Editing a nanobody against a SpoU-type methyltransferase

The target is a bacterial tRNA/rRNA methyltransferase SpoU type domain-containing protein.

Target sequence: MKLSFVLVSPARAANVGAAARAIKTQGFSELIVVNSQAHREEEAAWVACGAEDILANIREVASLEELREEFELMVATTARERGSPRHYLSPAELGEQLSHQQEQVKRTAIVFGCEASGLSNADLSICDLLSYVPGGLRPFQRKVQREPTALYL

Starting nanobody, numbered sequentially along the chain: QVQLVETGGGLVQAGGSLRLSCAASGRTFSRLAIAWFRQAPGTEREFVALINVLNATNYADSVKGRFVISRDNDKNMAYLQMNSLKSEDTAIYYCGALKFGGGRYPVGADDIDYWGQGTQVTVSS

Structure prediction before any mutation:
């Protein structure tokens, strides 16, 4: 199982830098940006501190659709509650379910929307699952400091 | 768009078994959660079982231990194995598909994006 992190239309270089730092702290290395070049600004490197290698290797794509065939699973994230919990998974639940599918699911994308509006309905339609991750990538940082999570496989 | 067709319904004696199949046509079957519902005369459709894209399952309490949901994405098929059938299992059974099934909880009929036409299951005493 290999996790890649995808930022759709990130507007602020600092947020891309923070994402690179967060995923490296969790033991991950692949970051993809969709429809943005915000990662090229100097502030991304300042914020990434220790994750400059992840920033340097960022893949740029024009649209989320370009990634569809590369990943067996694409997981949309939301920082807001979306109706009933029957529609989404916690990161821990996602990790548990993924652990039973390691032979069938080789590559999983975790997809985050832009800072202001999140993922569009068009982007959501491309994804397979929905995960509730309040605070974006920040919960990954907190979980490593306080308890293990299956998403760090 | 997805089209769903149920097969395998029929008449069976109490204590018997029956296997329902849900054949999907169209793209993206492997990217949808699949659920079975049933409806007896004079009632609303009730949740029976769900299997999500990662094969997590959930069952209504009334069928736990007797029914098993499964899927085969290579064949675009989902199945409901029904064992130890009772007269109260008599209903029209519907296959449904939905986006974003989490698998931890049952789903409601209003969560279903695509419905099949239904297949009758009748359990005789």
């Amino acid at each position: 199982m290999k996790l890649s992190f995808v930022l759709v239309s990130p507007a602020r270089a600092a947020n891309v830098g923070a994402a690179a730092r967060a995923i490296k702290t969790q033991g991950f290395s692949e970051l993809i940006v969709v429809n943005s070049q915000a990662h090229r600004e100097e502030e991304a490197a300042w914020v990434a501190c220790g994750a400059e290698d992840i920033l340097a290797n960022i893949r740029e794509v024009a649209s989320l659709e370009e990634l569809r065939e590369e990943f067996e699973l694409m997981v949309a994230t939301t920082a807001r509650e979306r109706g009933s919990p029957r529609h989404y998974l916690s990161p821990a639940e996602l990790g548990e379910q993924l652990s039973h599918q390691q032979e069938q699911v080789k590559r999983t994308a975790i997809v985050f929307g832009c800072e202001a509006s999140g993922l569009s309905n068009a982007d959501l339609s491309i994804c397979d699952l929905l995960s509730y991750v309040p605070g974006g990538l920040r919960p990954f940082q907190r979980k490593v400091q306080r308890e293990p999570t299956a998403l760090y496989l | 768009q997805v089209q769903l067709v149920e097969t395998g319904g029929g008449l069976v004696q109490a204590g018997g078994s029956l296997r329902l199949s849900c054949a999907a046509s169209g793209r993206t079957f492997s990217r949808l959660a699949i659920a079975w519902f049933r409806q007896a005369p004079g009632t609303e459709r009730e949740f029976v079982a769900l299997i999500n894209v990662l094969n997590a399952t959930n069952y209504a309490d009334s069928v736990k231990g007797r029914f098993v949901i499964s899927r085969d994405n290579d064949k675009n098929m989902a199945y409901l194995q029904m064992n130890s059938l009772k007269s109260e299992d008599t209903a029209i059974y519907y296959c449904g598909a939905l986006k974003f099934g989490g698998g931890r909880y049952p789903v409601g009929a209003d969560d279903i994006d695509y419905w099949g036409q239904g297949t009758q299951v009748t359990v005789s005493s």

All structures and binding outcomes here come from prediction, not measurement.

1. With serine in place of Gly102 in CDR3, the binder is expected to bind more tightly. Glycine's backbone hydrogen bonds to target Arg86 and Gln97 persist, while serine adds a bond to the Arg86 backbone and touches target Leu89. Binder Asn55 and Arg104 also gain contacts. The small hydroxyl side chain probably steadies the loop, and this variant becomes the parent sequence.

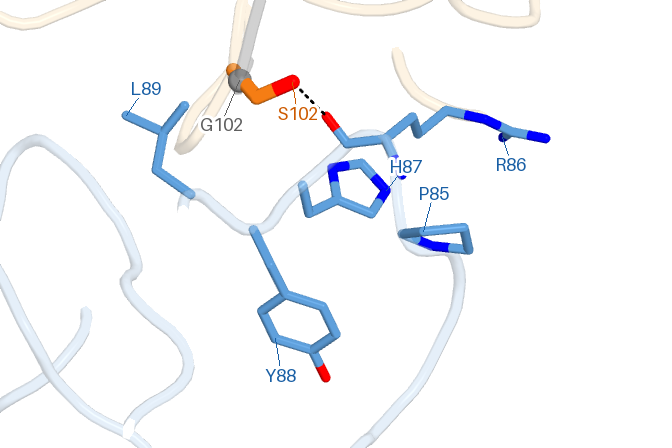
Serine (orange) in place of Gly102 (gray), with target Arg86, His87 and Leu89 (blue). These views use one predicted model apiece and draw its polar contacts as dashes; the text follows the consensus of the predictions, so the two can differ.

2. Modelling serine in place of both Arg31 in CDR1 and Gly108 in CDR3 suggests far poorer binding. No reliable pose emerges. In the parent sequence, Arg31 rests against target Arg68 and Asp128, whereas Gly108 only grazes target Arg86. Losing the arginine seems the likelier cause, though the edits are not separated. Neither is kept.

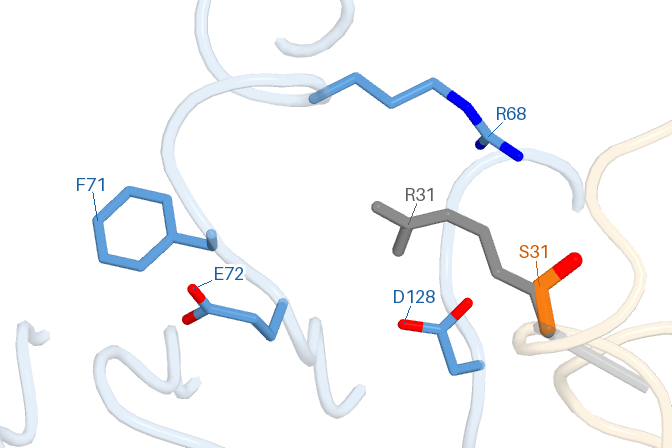
Serine in place of Arg31, overlaid on the parent pose near target Arg68 and Asp128.

3. Tyrosine in place of Asn55, arginine in place of Lys99 and glutamate in place of Arg104 yield a binder predicted to grip more firmly than the parent sequence. In CDR2, Tyr55 still touches target Gln101 but loses asparagine's hydrogen bond. In CDR3, Arg99 keeps lysine's bonds to the target backbone at Ser125 and Cys127 and also reaches Leu124. Glu104 trades a salt bridge with target Glu93 for a hydrogen bond to target Gln97, despite bringing like charges together. No single edit can be credited, and all three carry forward.

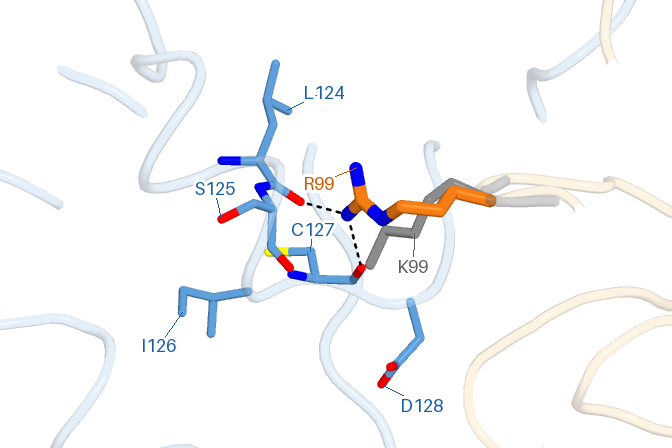
Arginine in place of Lys99, with target Leu124, Ser125 and Cys127.

4. Checked in silico, leucine in place of Arg99 with tyrosine in place of Glu104 looks like a large downgrade. The binder cannot be placed with confidence. Leucine's side chain cannot hydrogen-bond to the target backbone, and tyrosine may fit poorly where glutamate meets target Glu93 and Gln97. The parent sequence stands.

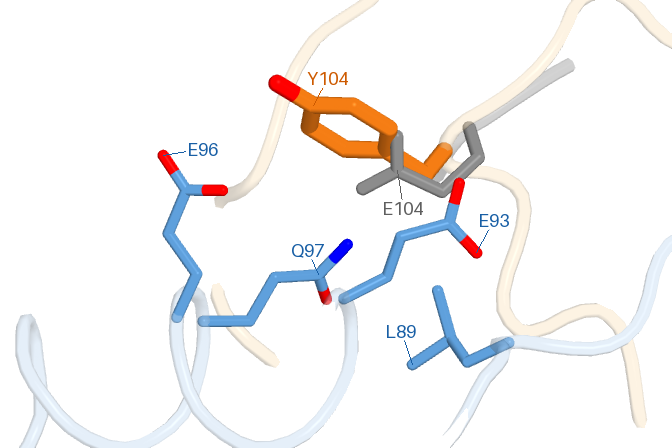
Tyrosine in place of Glu104, with target Leu89, Glu93 and Gln97.

5. The predicted outcome of phenylalanine in place of Arg31 and valine in place of Leu54 is a greatly destabilized complex. The pose becomes uncertain. Arg31 in the parent sequence forms a salt bridge with target Asp128, which phenylalanine cannot do. Leu54 in CDR2 nestles among target Leu73, Leu98 and Leu129, a hydrophobic patch that valine may underfill. Both edits are dropped.

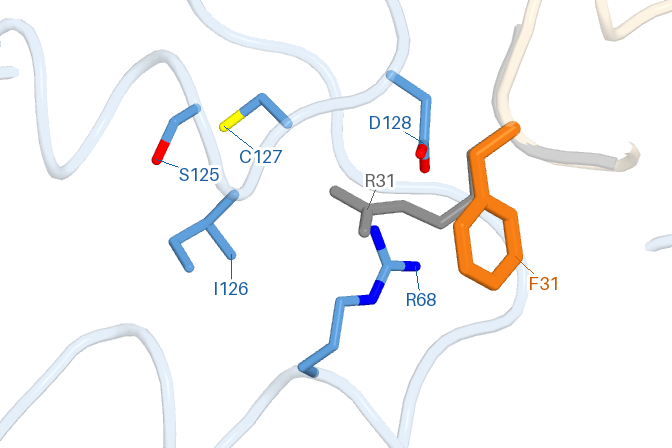
Phenylalanine in place of Arg31, overlaid on the parent pose near target Ser125, Ile126 and Asp128.

6. After lysine is put in place of Arg31 and arginine in place of Leu54, the binder is predicted to bind far more loosely. No dependable complex results. Lysine keeps the charge but lacks arginine's broad hydrogen-bonding group, and Arg54 would bring a charge among the target's leucines. Either could be costly, and neither is retained.

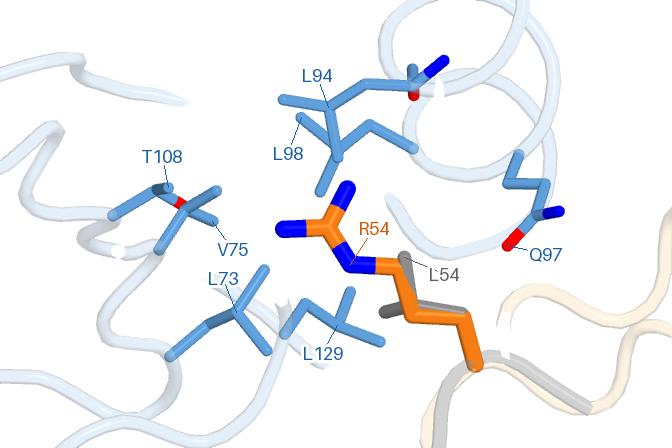
Arginine in place of Leu54, overlaid on the parent pose near target Leu73, Leu98 and Leu129.

7. With aspartate in place of Asn52 and tyrosine in place of Leu54, the binder is expected to bind much less tightly. Its placement is unresolved. Asn52 in CDR2 hydrogen-bonds to target Gln97, and aspartate lacks its donor group. Tyrosine may also be too bulky for the leucine patch. The parent sequence is unchanged.

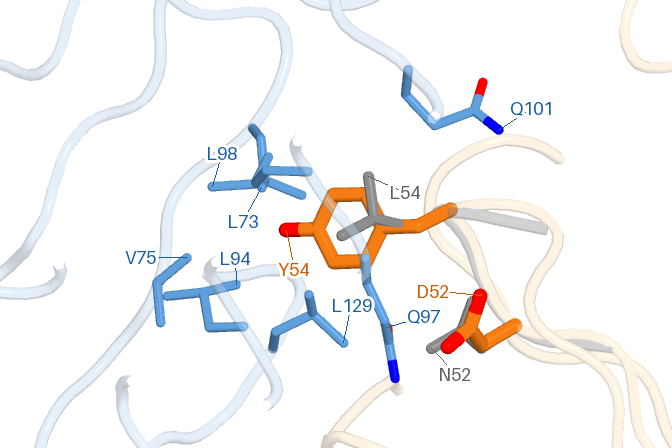
Aspartate in place of Asn52 and tyrosine in place of Leu54, overlaid on the parent pose near target Leu73 and Gln97.

8. Modelling leucine in place of Tyr55 and histidine in place of Tyr105 suggests better binding. Like the tyrosines before them, Leu55 lies against target Gln101 and His105, in CDR3, against target Arg86, so these contacts do not explain the gain. It may come from new salt bridges elsewhere, joining binder Arg31 to target Glu69 and binder Asp110 to target Arg86. Both edits enter the parent sequence.

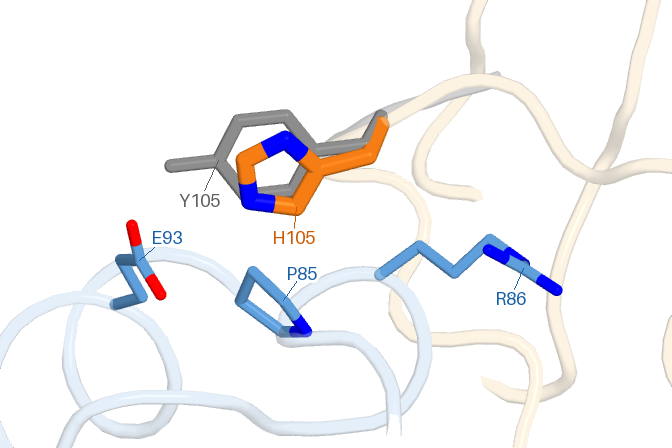
Histidine in place of Tyr105, with target Pro85, Arg86 and Glu93.

9. Tyrosine in place of Arg31 and asparagine in place of Leu55 yield a binder predicted to grip far less firmly. It finds no convincing pose. Earlier designs accommodate Asn55, so suspicion falls on Tyr31, which cannot form the salt bridge to target Glu69. Both edits are discarded.

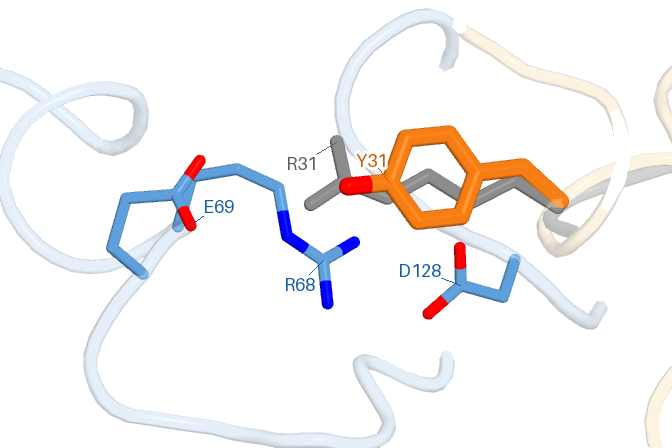
Tyrosine in place of Arg31, overlaid on the parent pose near target Arg68, Glu69 and Asp128.

10. Checked in silico, tyrosine in place of Phe100 makes little difference to predicted binding. This CDR3 phenylalanine lies across target Leu124, Cys127, Asp128, Leu129 and Leu130. Tyrosine gains hydrogen bonds to target His87 and to the target backbone at Leu124 and Ser125, but gives up packing against Leu124 and Cys127. The changes plausibly cancel, and Phe100 stays.

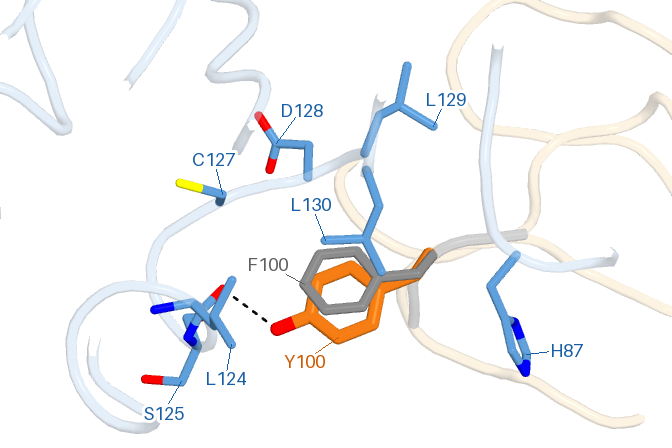
Tyrosine in place of Phe100, with target His87, Leu124, Ser125 and Leu130.

11. The computed outcome of phenylalanine in place of Arg99 is a complex about as stable as before. The bonds to the target backbone at Ser125 and Cys127 vanish, and the ring finds no lasting contact. The salt bridges gained in round 8 also go. Binder Arg31, however, shifts to bond with the target backbone at Ser125 and Ile126, perhaps compensating. Arg99 is kept but appears dispensable.

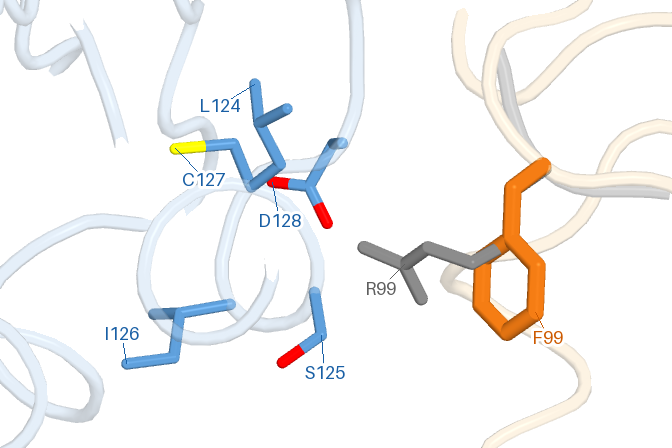
Phenylalanine in place of Arg99, with target Ser125, Ile126 and Cys127.

12. After lysine is put in place of Arg99 and phenylalanine in place of Ser102, predicted binding is much looser. Lysine reproduces arginine's contacts, which points to position 102. Phenylalanine meets target Tyr88 and Leu89 but forfeits the hydrogen bonds to target Arg86 and Gln97, and binder Glu104 loses its hold on target Leu89, Glu93 and Gln97. The ring probably displaces the loop. Neither edit is adopted.

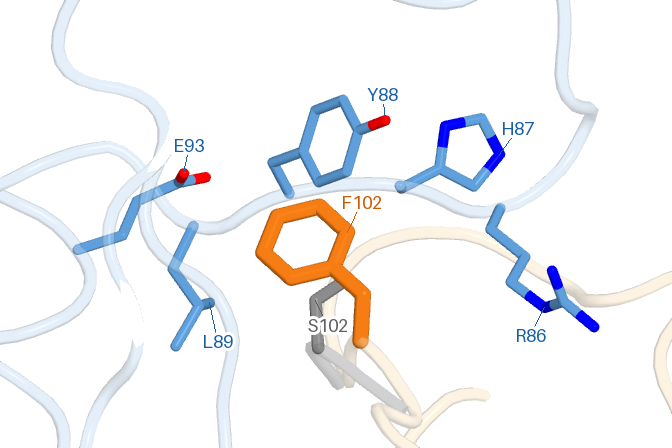
Phenylalanine in place of Ser102, with target Arg86, Tyr88 and Leu89.

13. With aspartate in place of both Phe100 and Glu104, the binder is expected to bind far less tightly. No trustworthy pose remains. Asp100 would put a charge on a largely nonpolar surface beside the target's acidic Asp128, and the shorter Asp104 may not reach target Gln97. The parent sequence holds.

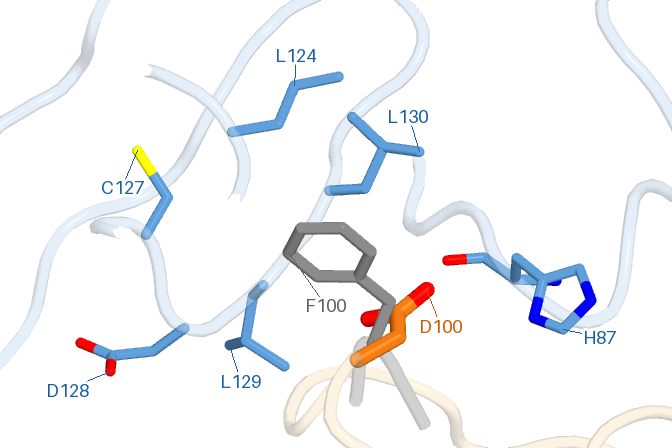
Aspartate in place of Phe100, overlaid on the parent pose near target Leu124, Asp128 and Leu130.

14. Modelling methionine in place of Arg31 and serine in place of Arg99 suggests much poorer binding. The docking is uncertain. Methionine cannot pair with the charge of target Glu69, and serine is probably too short to reach the target backbone. Any compensation by Arg31, as proposed in round 11, is also unavailable. Both edits are set aside.

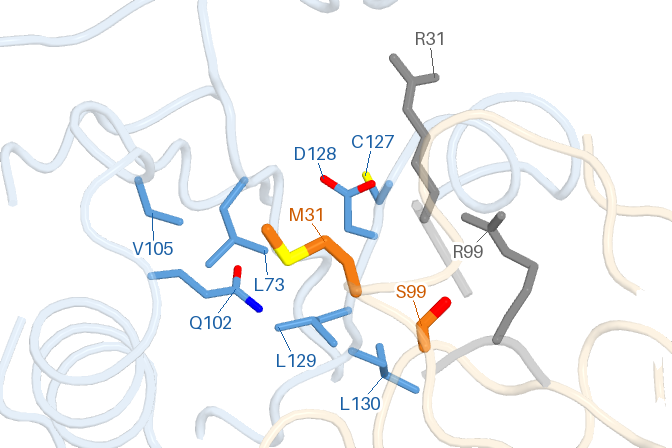
Methionine in place of Arg31 and serine in place of Arg99, with target Cys127, Asp128 and Leu129.

15. Valine in place of Leu54 and isoleucine in place of Arg99 yield a binder predicted to grip much less firmly. Valine retains most of leucine's contacts but misses target Leu98. Ile99 makes no persistent contact, and binder Arg31 loses its salt bridge to target Glu69. Similar losses at positions 99 and 31 are tolerated in round 11, so the shortened residue 54 is the likelier cause. Neither edit carries forward.

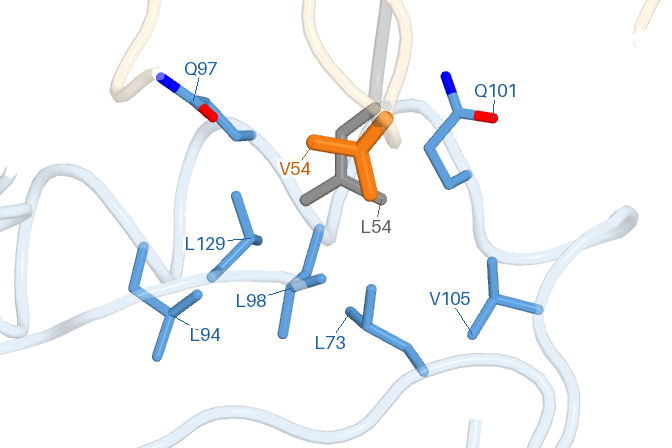
Valine in place of Leu54, with target Leu73, Leu98 and Leu129.

16. Checked in silico, arginine in place of Ser102 looks like a large downgrade. Arginine gains a salt bridge to target Glu93 and bonds to the target backbone at Pro85 and Tyr88. Yet serine's bond to target Arg86 disappears, binder Glu104 lifts off target Leu89 and Glu93, and binder Arg31 parts from target Glu69. As with phenylalanine, bulk here seems to cost more than new contacts repay. Ser102 stays.

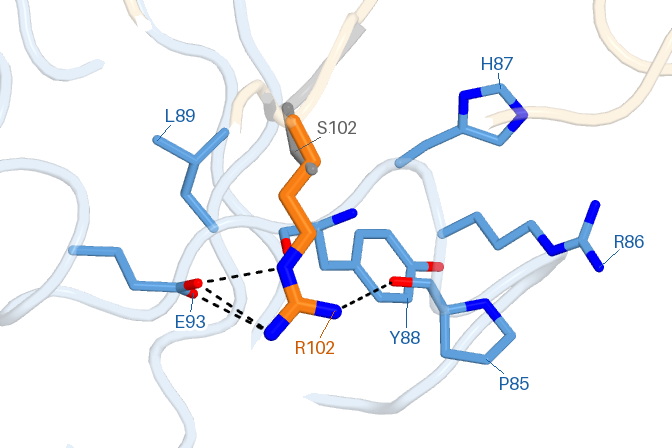
Arginine in place of Ser102, with target Pro85, Arg86, Tyr88 and Glu93.

17. The predicted outcome of leucine in place of Asn52, lysine in place of Arg99 and leucine in place of Phe100 is a much less stable complex. No clear pose is found. Lys99 is accommodated in earlier designs, so the likelier causes are Leu52, whose side chain cannot hydrogen-bond to target Gln97, and Leu100, which offers less surface than a ring. None of these edits is kept.

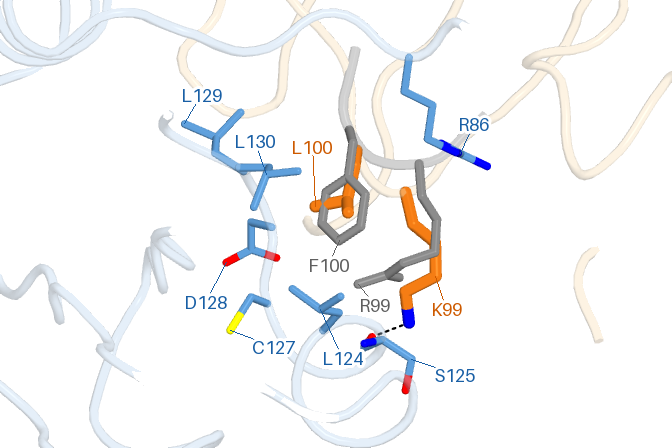
Leucine in place of Phe100 and lysine in place of Arg99, with target Leu124, Ser125, Cys127 and Leu130.

The best design is the parent sequence from round 8, carrying Leu55, Arg99, Ser102, Glu104 and His105. It is predicted to bind far better than the start, through a confidently modelled interface.

Final sequence: QVQLVETGGGLVQAGGSLRLSCAASGRTFSRLAIAWFRQAPGTEREFVALINVLLATNYADSVKGRFVISRDNDKNMAYLQMNSLKSEDTAIYYCGALRFGSGEHPVGADDIDYWGQGTQVTVSS

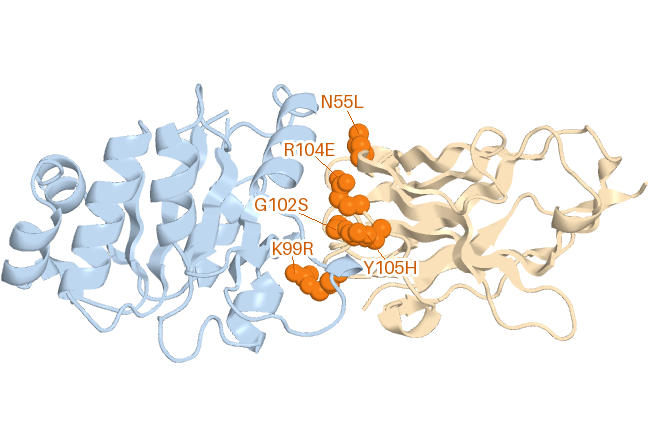
The final complex, with the target pale blue, the binder pale orange and side chains that differ from the start as orange spheres.

The predictions favor a binder with two hydrophobic anchors: leucine at 54, among target Leu73, Leu98 and Leu129, and phenylalanine or tyrosine at 100, against target Asp128 to Leu130. They also favor a small hydrogen-bonding serine at 102 and arginine at 31, near target Glu69 and Asp128. Around these, binder Asn52 and Glu104 bond to target Gln97, while binder His105, Val107, Asp110 and Asp111 gather at target Arg86. Positions 55 and 99 accept more varied side chains. The predictions argue against bulk at 102 and, on the evidence of combined edits only, against replacing Arg31, Asn52 or Leu54 or removing the aromatic ring at 100.